# Mutating a nanobody against an HsdR N-terminal domain protein

The target is a type I restriction enzyme HsdR N-terminal domain-containing protein from Bacillota, possibly just one domain of it: NETGDIIDTLSGISLKDTPEERVRQRFIGILQTDYGYAKANIAREVPVQQGSKILLSTDEAEIRADIVVYANKKACLERDQGNILFVVECKKPTVTEGYTQLVSYINNTSAIGGVWTNGEGMYVYKKRNGGEIGLDEILTLPRY

The starting binder is a nanobody: EVQLVESGGGLVQAGGSLRLSCVASGITLENNYAAWYRQPPGNERDWVATIFYDMSNEADSVKGRFTVSRDNAKNTLYLQMNSLEPEDTATYYCWDNDNEIWGQGTLVTVSS

The predicted pose of the binder on its target:
Amino acid sequence: NETGDIIDTLSGISLKDTPEERVRQRFIGILQTDYGYAKANIAREVPVQQGSKILLSTDEAEIRADIVVYANKKACLERDQGNILFVVECKKPTVTEGYTQLVSYINNTSAIGGVWTNGEGMYVYKKRNGGEIGLDEILTLPRY
Amino acid sequence: EVQLVESGGGLVQAGGSLRLSCVASGITLENNYAAWYRQPPGNERDWVATIFYDMSNEADSVKGRFTVSRDNAKNTLYLQMNSLEPEDTATYYCWDNDNEIWGQGTLVTVSS
Repeated sequence: NETGDIIDTLSGISLKDTPEERVRQRFIGILQTDYGYAKANIAREVPVQQGSKILLSTDEAEIRADIVVYANKKACLERDQGNILFVVECKKPTVTEGYTQLVSYINNTSAIGGVWTNGEGMYVYKKRNGGEIGLDEILTLPRY
Repeated sequence: EVQLVESGGGLVQAGGSLRLSCVASGITLENNYAAWYRQPPGNERDWVATIFYDMSNEADSVKGRFTVSRDNAKNTLYLQMNSLEPEDTATYYCWDNDNEIWGQGTLVTVSS
């Protein structure tokens, strides 16, 4: 679309057209076309909770995961953190930071792994076994 | 005819170990999103661990002590529970997300 607006393919709502939003929308498409995750299971800009408490940044803004892929439609509609497959961290092109954010999202939810992308790169991670801190990089996101 | 059957529960001393099994029939568990939940006496059912393909996660309260795994040849999901504490006392349930079915549950009692 035009530089002023971009359409959220999940909700149909018009959004501000920013480099980060372009990365998010493109990746939402990739999840569906390349990896087979259903549109109904994907949510954008999801607040992250610890128990029933929404986590806040030091500036008291809600901490939100850029994209969440839920296990099923019901989990997605309910924003059920106990039934998340993956979280995705999206950055604008040329940004290379964000691993710590991704680790935090995974550790505060049932997510079994996550993706980091800036539109130019894509890295896929899984949780380490046995309660070890950090994530292991894997070659590809599993297809559904 | 589709079912999940848990087994391996029982009475165990604190600090002990148990391995729970969840055998599927009528469906294939291979690569499915599957999970273990538990229901402590008088409480709600809580998430314990999840597996999808070879990726897994465990709840903070059991991390480092419990490990979820799957044996595709036996169509079986496992929960290895080590360093058991009385707080782990609960009925443990197997869940297969792709088919949306629960098992019947197996009781684990951890005594001090």

The site consists mostly of target loops. Leu85, Ile112 and Pro142 offer nonpolar surface, residues 109 to 111 expose backbone groups, and Asn72, Lys127, Asn129 and Tyr144 provide polar side chains. The nanobody engages mainly through CDR2, its second binding loop. Numbering runs sequentially along each chain, without an antibody scheme.

Every structure and effect here comes from computational prediction, and none is measured. Each step mutates the best design so far, and only gains are carried forward.

Step 1. The binder takes p.Tyr33Gly in CDR1 and p.Thr50Ile in CDR2. Tyr33 rests against target Ala71 and Leu85, and Thr50 against Ile112. The result is a large predicted loss, with no reliable placement of the binder. Removing the ring may leave a gap, though isoleucine could also be responsible.

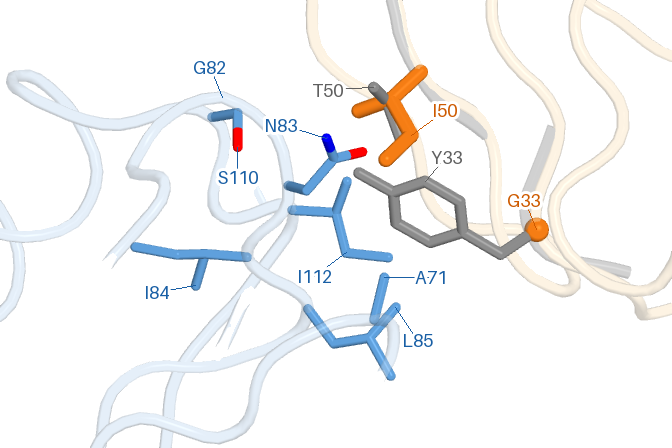
Mutations p.Tyr33Gly and p.Thr50Ile on the earlier pose near target Leu85 and Ile112, with old side chains gray, new ones orange and target residues blue. Each close-up shows one of several predicted models, with close polar atoms joined by dashes; the text goes by what most predictions agree on, which may be fewer bonds.

Step 2. With p.Thr50Ala and p.Phe52Met, two neighbors of target Ile112 change. Phe52 also touches target Leu85, Phe86 and Tyr144. A large predicted loss follows, leaving the pose uncertain. Flexible methionine may cover this hydrophobic patch less well than a flat ring.

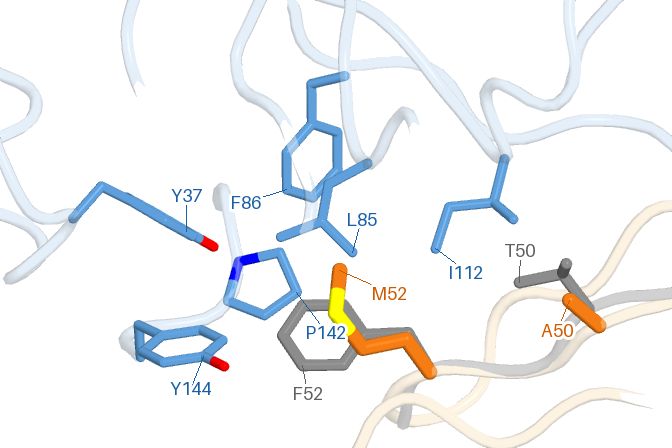
Mutations p.Thr50Ala and p.Phe52Met on the earlier pose, near target Leu85, Phe86 and Ile112.

Step 3. Next, p.Tyr33Arg replaces the ring on target Ala71 and Leu85, while p.Tyr53Ile replaces a CDR2 residue that meets target Pro142 and hydrogen-bonds to the Arg143 backbone. The predicted loss is large, and no dependable complex emerges. Giving up two aromatic surfaces plausibly costs too much packing.

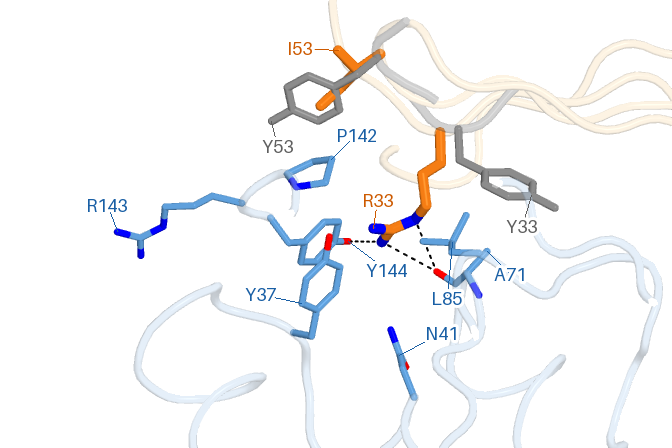
Mutations p.Tyr33Arg and p.Tyr53Ile, with target Leu85, Pro142 and Arg143.

Step 4. Here p.Tyr33Asp alters that same contact with target Ala71 and Leu85, alongside p.Asp54Tyr at a CDR2 position grazing target Lys126. The pair brings a large predicted loss and an unresolved pose. Placing a charge beside nonpolar surface is one likely cost.

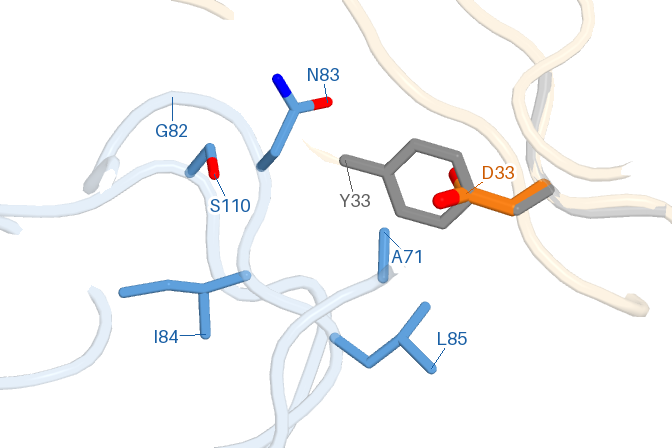
Mutation p.Tyr33Asp on the earlier pose, near target Ala71 and Leu85.

Step 5. CDR2 receives p.Tyr53Leu and p.Ser56Arg. Tyr53 contacts target Pro142 and Arg143, whereas Ser56 only brushes Ile112, Lys127 and Asn129. This is a large predicted loss, without trustworthy contacts. Leucine may not replace the ring, or arginine may be repelled by target Lys127.

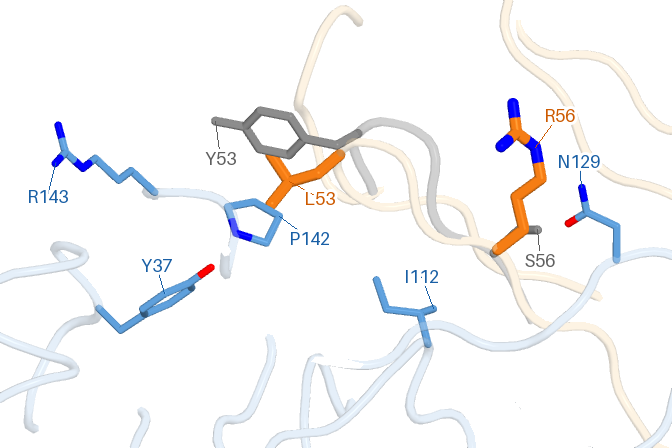
Mutations p.Tyr53Leu and p.Ser56Arg on the earlier pose, near target Asn129 and Pro142.

Step 6. The mutation p.Phe52Tyr adds a hydroxyl to the ring on target Leu85 and Ile112. Its partner, p.Asn57Ser, shortens a CDR2 residue that hydrogen-bonds to target Lys127 and the Thr109 and Ala111 backbone. Together they give a predicted gain, and both are kept. Tyr52 hydrogen-bonds to target Tyr37 while covering Leu85, Ile112 and Pro142. Ser57 bonds to target Lys127 and the Ser110 and Ala111 backbone. Either the added polar anchor or serine's compact fit could explain the gain.

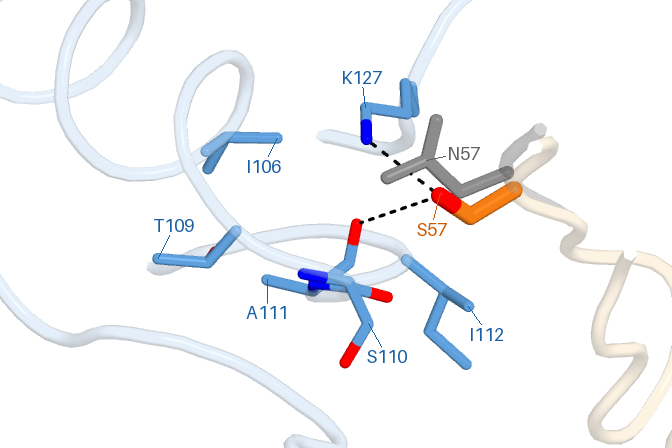
Mutation p.Asn57Ser, with target Ser110, Ala111 and Lys127.

Step 7. In CDR2, p.Met55Pro changes a side chain lying against target Ile112, Lys126 and Pro142, and p.Ser56Leu replaces a serine now hydrogen-bonded to Asn129. The outcome is a large predicted loss, with no convincing placement. Proline may distort the loop, and leucine's side chain cannot hydrogen-bond.

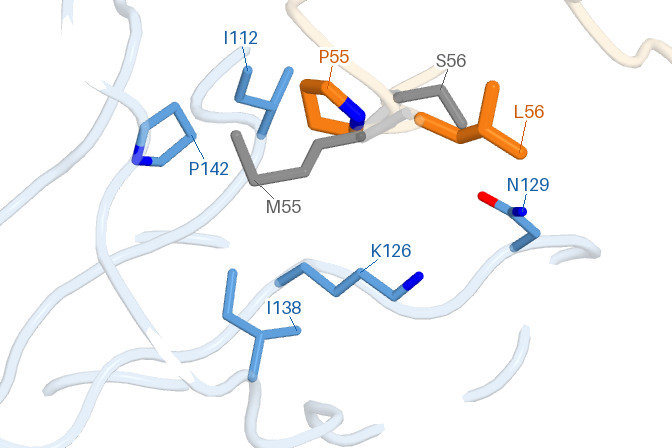
Mutations p.Met55Pro and p.Ser56Leu on the earlier pose, near target Lys126 and Asn129.

Step 8. This step pairs p.Tyr33Pro, at the contact with target Ala71 and Leu85, with p.Asn97Phe in CDR3. Asn97 hydrogen-bonds to target Asn72 and the Ala71 backbone. The prediction is essentially unchanged, so neither is kept. Pro33 touches target Leu85 and Tyr144, while Phe97 lies against Ala71, Asn72 and Asn83 and bonds to Asn72 through its own backbone. New packing may offset what is lost.

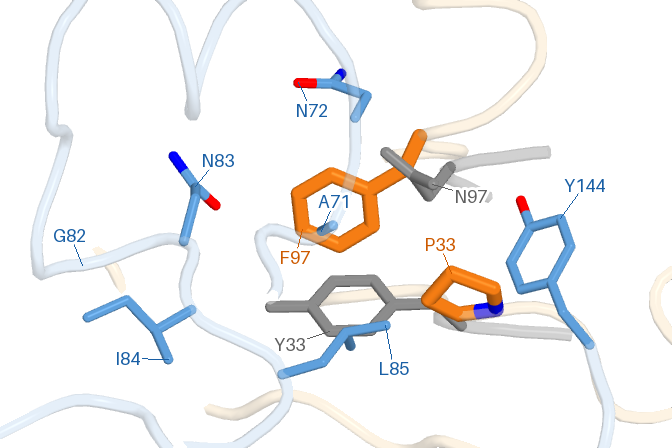
Mutations p.Tyr33Pro and p.Asn97Phe, with target Ala71, Asn72 and Leu85.

Step 9. Both p.Met55Tyr and p.Ser57Thr enlarge residues touching target Ile112, with Ser57 also bonded to the neighboring backbone. A large predicted loss results, and the binder's position is uncertain. A rigid ring at 55 or a branch at 57 may crowd the interface.

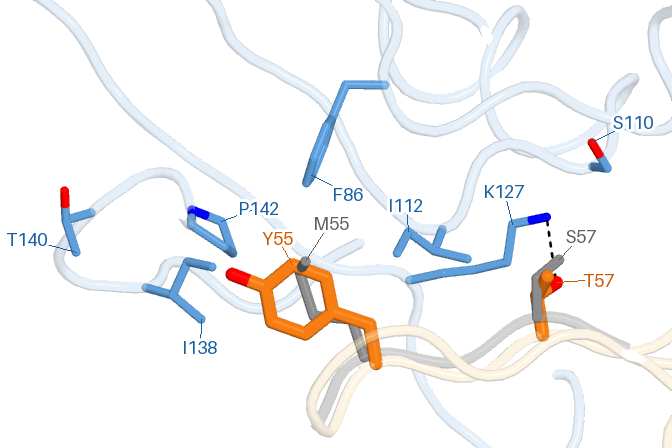
Mutations p.Met55Tyr and p.Ser57Thr, with target Ile112, Lys127 and Pro142.

Step 10. Combining p.Ser56Leu and p.Asn97Phe replaces the hydrogen-bond partners of target Asn129, Ala71 and Asn72. The predicted loss is large, with no credible pose. Since Phe97 is tolerated alongside Pro33 in step 8, suspicion falls on Leu56, although it is never tested alone.

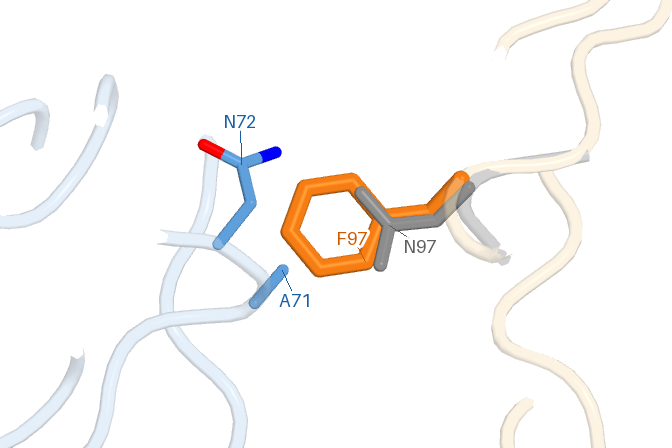
Mutation p.Asn97Phe on the earlier pose, near target Ala71 and Asn72.

Step 11. Now p.Ser56His changes the partner of target Asn129, and p.Asp98Val changes a CDR3 residue just reaching target Tyr144. This gives a predicted loss. His56 still hydrogen-bonds to Asn129 and also leans against it, but Val98 makes no lasting contact. Losing a polar group near Tyr144 may be the cost.

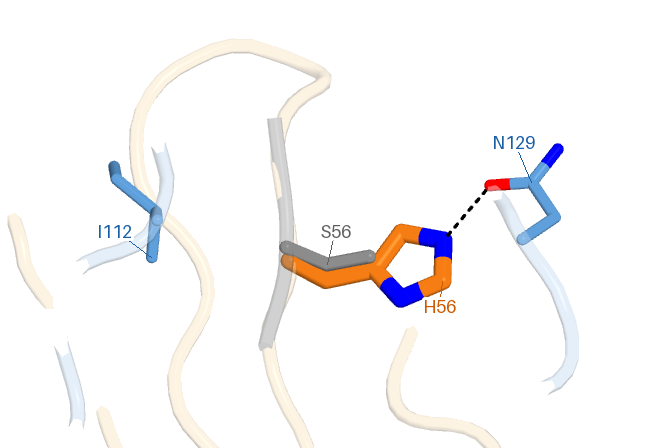
Mutation p.Ser56His, with target Ile112 and Asn129.

Step 12. The mutations p.Met55Gln and p.Ser57Val replace the methionine against target Ile112, Lys126 and Pro142 and the serine bonded to Ser110, Ala111 and Lys127. They produce a large predicted loss and no reliable complex. A polar amide probably suits the nonpolar patch poorly, and valine lacks serine's hydroxyl.

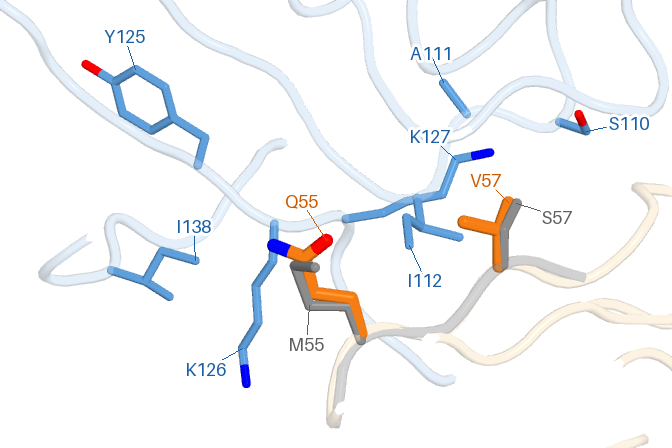
Mutations p.Met55Gln and p.Ser57Val on the earlier pose, near target Ile112 and Lys127.

Step 13. Two faint contacts change through p.Thr50Val, beside target Ile112, and p.Asp98Glu, beside target Tyr144. A predicted gain makes this the best design so far. Val50 only skims target Gly82, Ser110 and Ile112, but Glu98 hydrogen-bonds to Tyr144, and binder framework Trp47 now meets target Gly82. Glutamate's longer reach may help, though its effect cannot be separated from valine's.

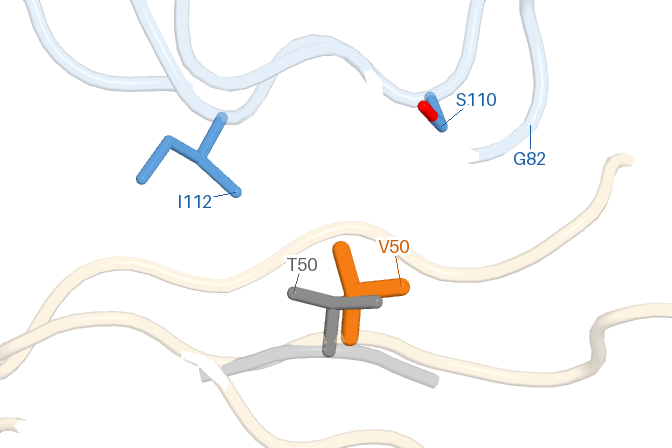
Mutation p.Thr50Val, with target Gly82, Ser110 and Ile112.

Step 14. Here p.Tyr33Phe removes the hydroxyl from the ring on target Ala71 and Leu85, and p.Ser56Trp enlarges the partner of Asn129. The pair earns a predicted gain and is carried forward. Phe33 adds contact with target Asn83. Trp56 rests on Asn129 and hydrogen-bonds to it through both side chain and backbone, while binder Glu58 gains bonds to target Asn129 and the Gly130 backbone. This richer network plausibly contributes, as may Phe33's packing.

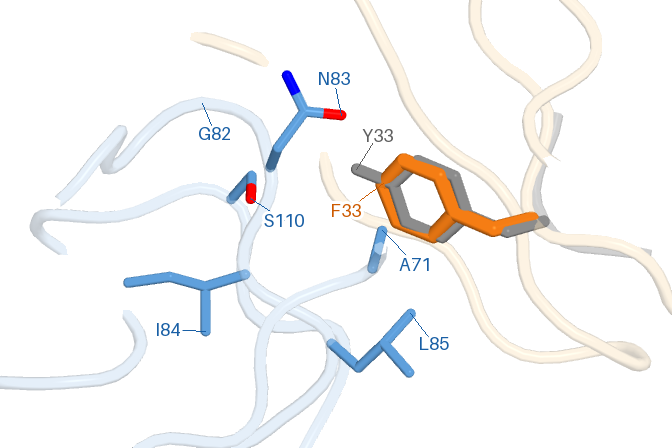
Mutation p.Tyr33Phe, with target Ala71, Asn83 and Leu85.

Step 15. With p.Met55Ile, the side chain against target Ile112, Lys126 and Pro142 becomes branched, and p.Asn97Asp puts a charge on the partner of Ala71 and Asn72. The predicted loss is large and the pose unclear. Isoleucine may lack methionine's reach, and aspartate's side chain cannot donate a hydrogen bond to a backbone carbonyl.

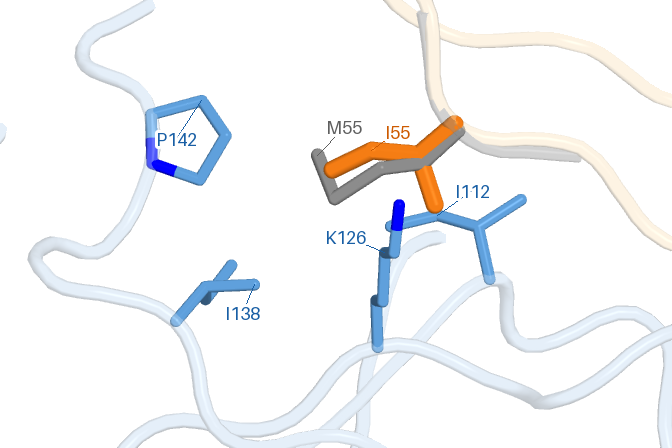
Mutation p.Met55Ile on the earlier pose, near target Ile112, Lys126 and Pro142.

Step 16. The mutations p.Trp56Ser and p.Ser57Asn restore starting residues where Trp56 holds target Asn129 and Ser57 bonds to Ala111 and Lys127. A predicted loss follows. Asn57 reaches the backbone of target Ile106, Thr109 and Ala111, but Ser56 makes only glancing contact, and binder Glu58 loses its bonds to Asn129 and Gly130. The added backbone bonds apparently cannot compensate.

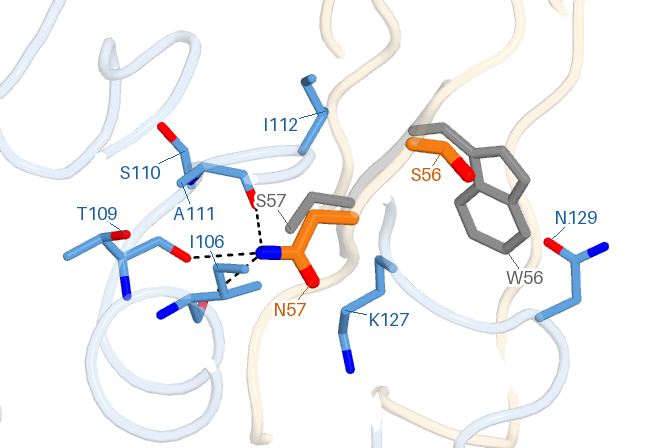
Mutations p.Trp56Ser and p.Ser57Asn, with target Thr109, Ala111 and Asn129.

Step 17. Both p.Val50Thr and p.Ser57His change residues now resting on target Ser110, with Ser57 also bonded to Ala111 and Lys127. The result is a large predicted loss. Thr50 touches target Ile112, and His57 keeps the Lys127 bond but loses the backbone one. Binder framework residues Tyr37 and Trp47 also lose contacts, suggesting that bulky histidine may shift the nanobody.

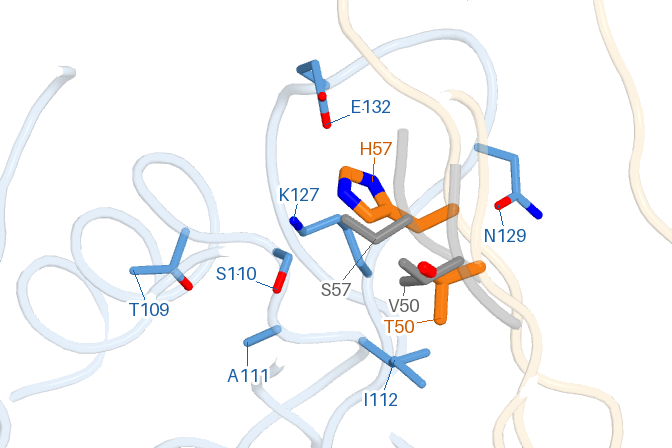
Mutations p.Val50Thr and p.Ser57His, with target Ser110, Ile112 and Lys127.

The best design overall comes from step 14 and carries p.Tyr33Phe, p.Thr50Val, p.Phe52Tyr, p.Ser56Trp, p.Asn57Ser and p.Asp98Glu. It shows a large predicted gain over the start, with a confidently modelled interface.

Its sequence is: EVQLVESGGGLVQAGGSLRLSCVASGITLENNFAAWYRQPPGNERDWVAVIYYDMWSEADSVKGRFTVSRDNAKNTLYLQMNSLEPEDTATYYCWDNENEIWGQGTLVTVSS

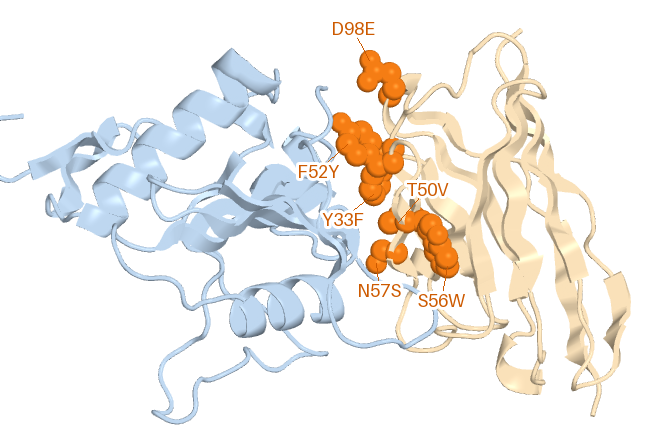
The final complex, with the target pale blue, the binder pale orange and side chains that differ from the start as orange spheres.

Because mutations come in pairs, individual preferences remain inferences. The predictions favor a binder that covers target Leu85, Ile112 and Pro142 with aromatic rings at 33, 52 and 53 and flexible methionine at 55. Around that core they favor hydrogen bonds: Tyr52 to target Tyr37, Trp56 and Glu58 to target Asn129, small Ser57 to target Ala111 and Lys127, Asn97 to target Ala71 and Asn72, and Glu98 to target Tyr144. Binder Trp47 and Val50 add packing at target Ser110.

The predictions disfavor designs with glycine or a charge at 33, no ring at 52 or 53, a replacement for Met55, leucine or arginine at 56, or a branched or bulky side chain at 57.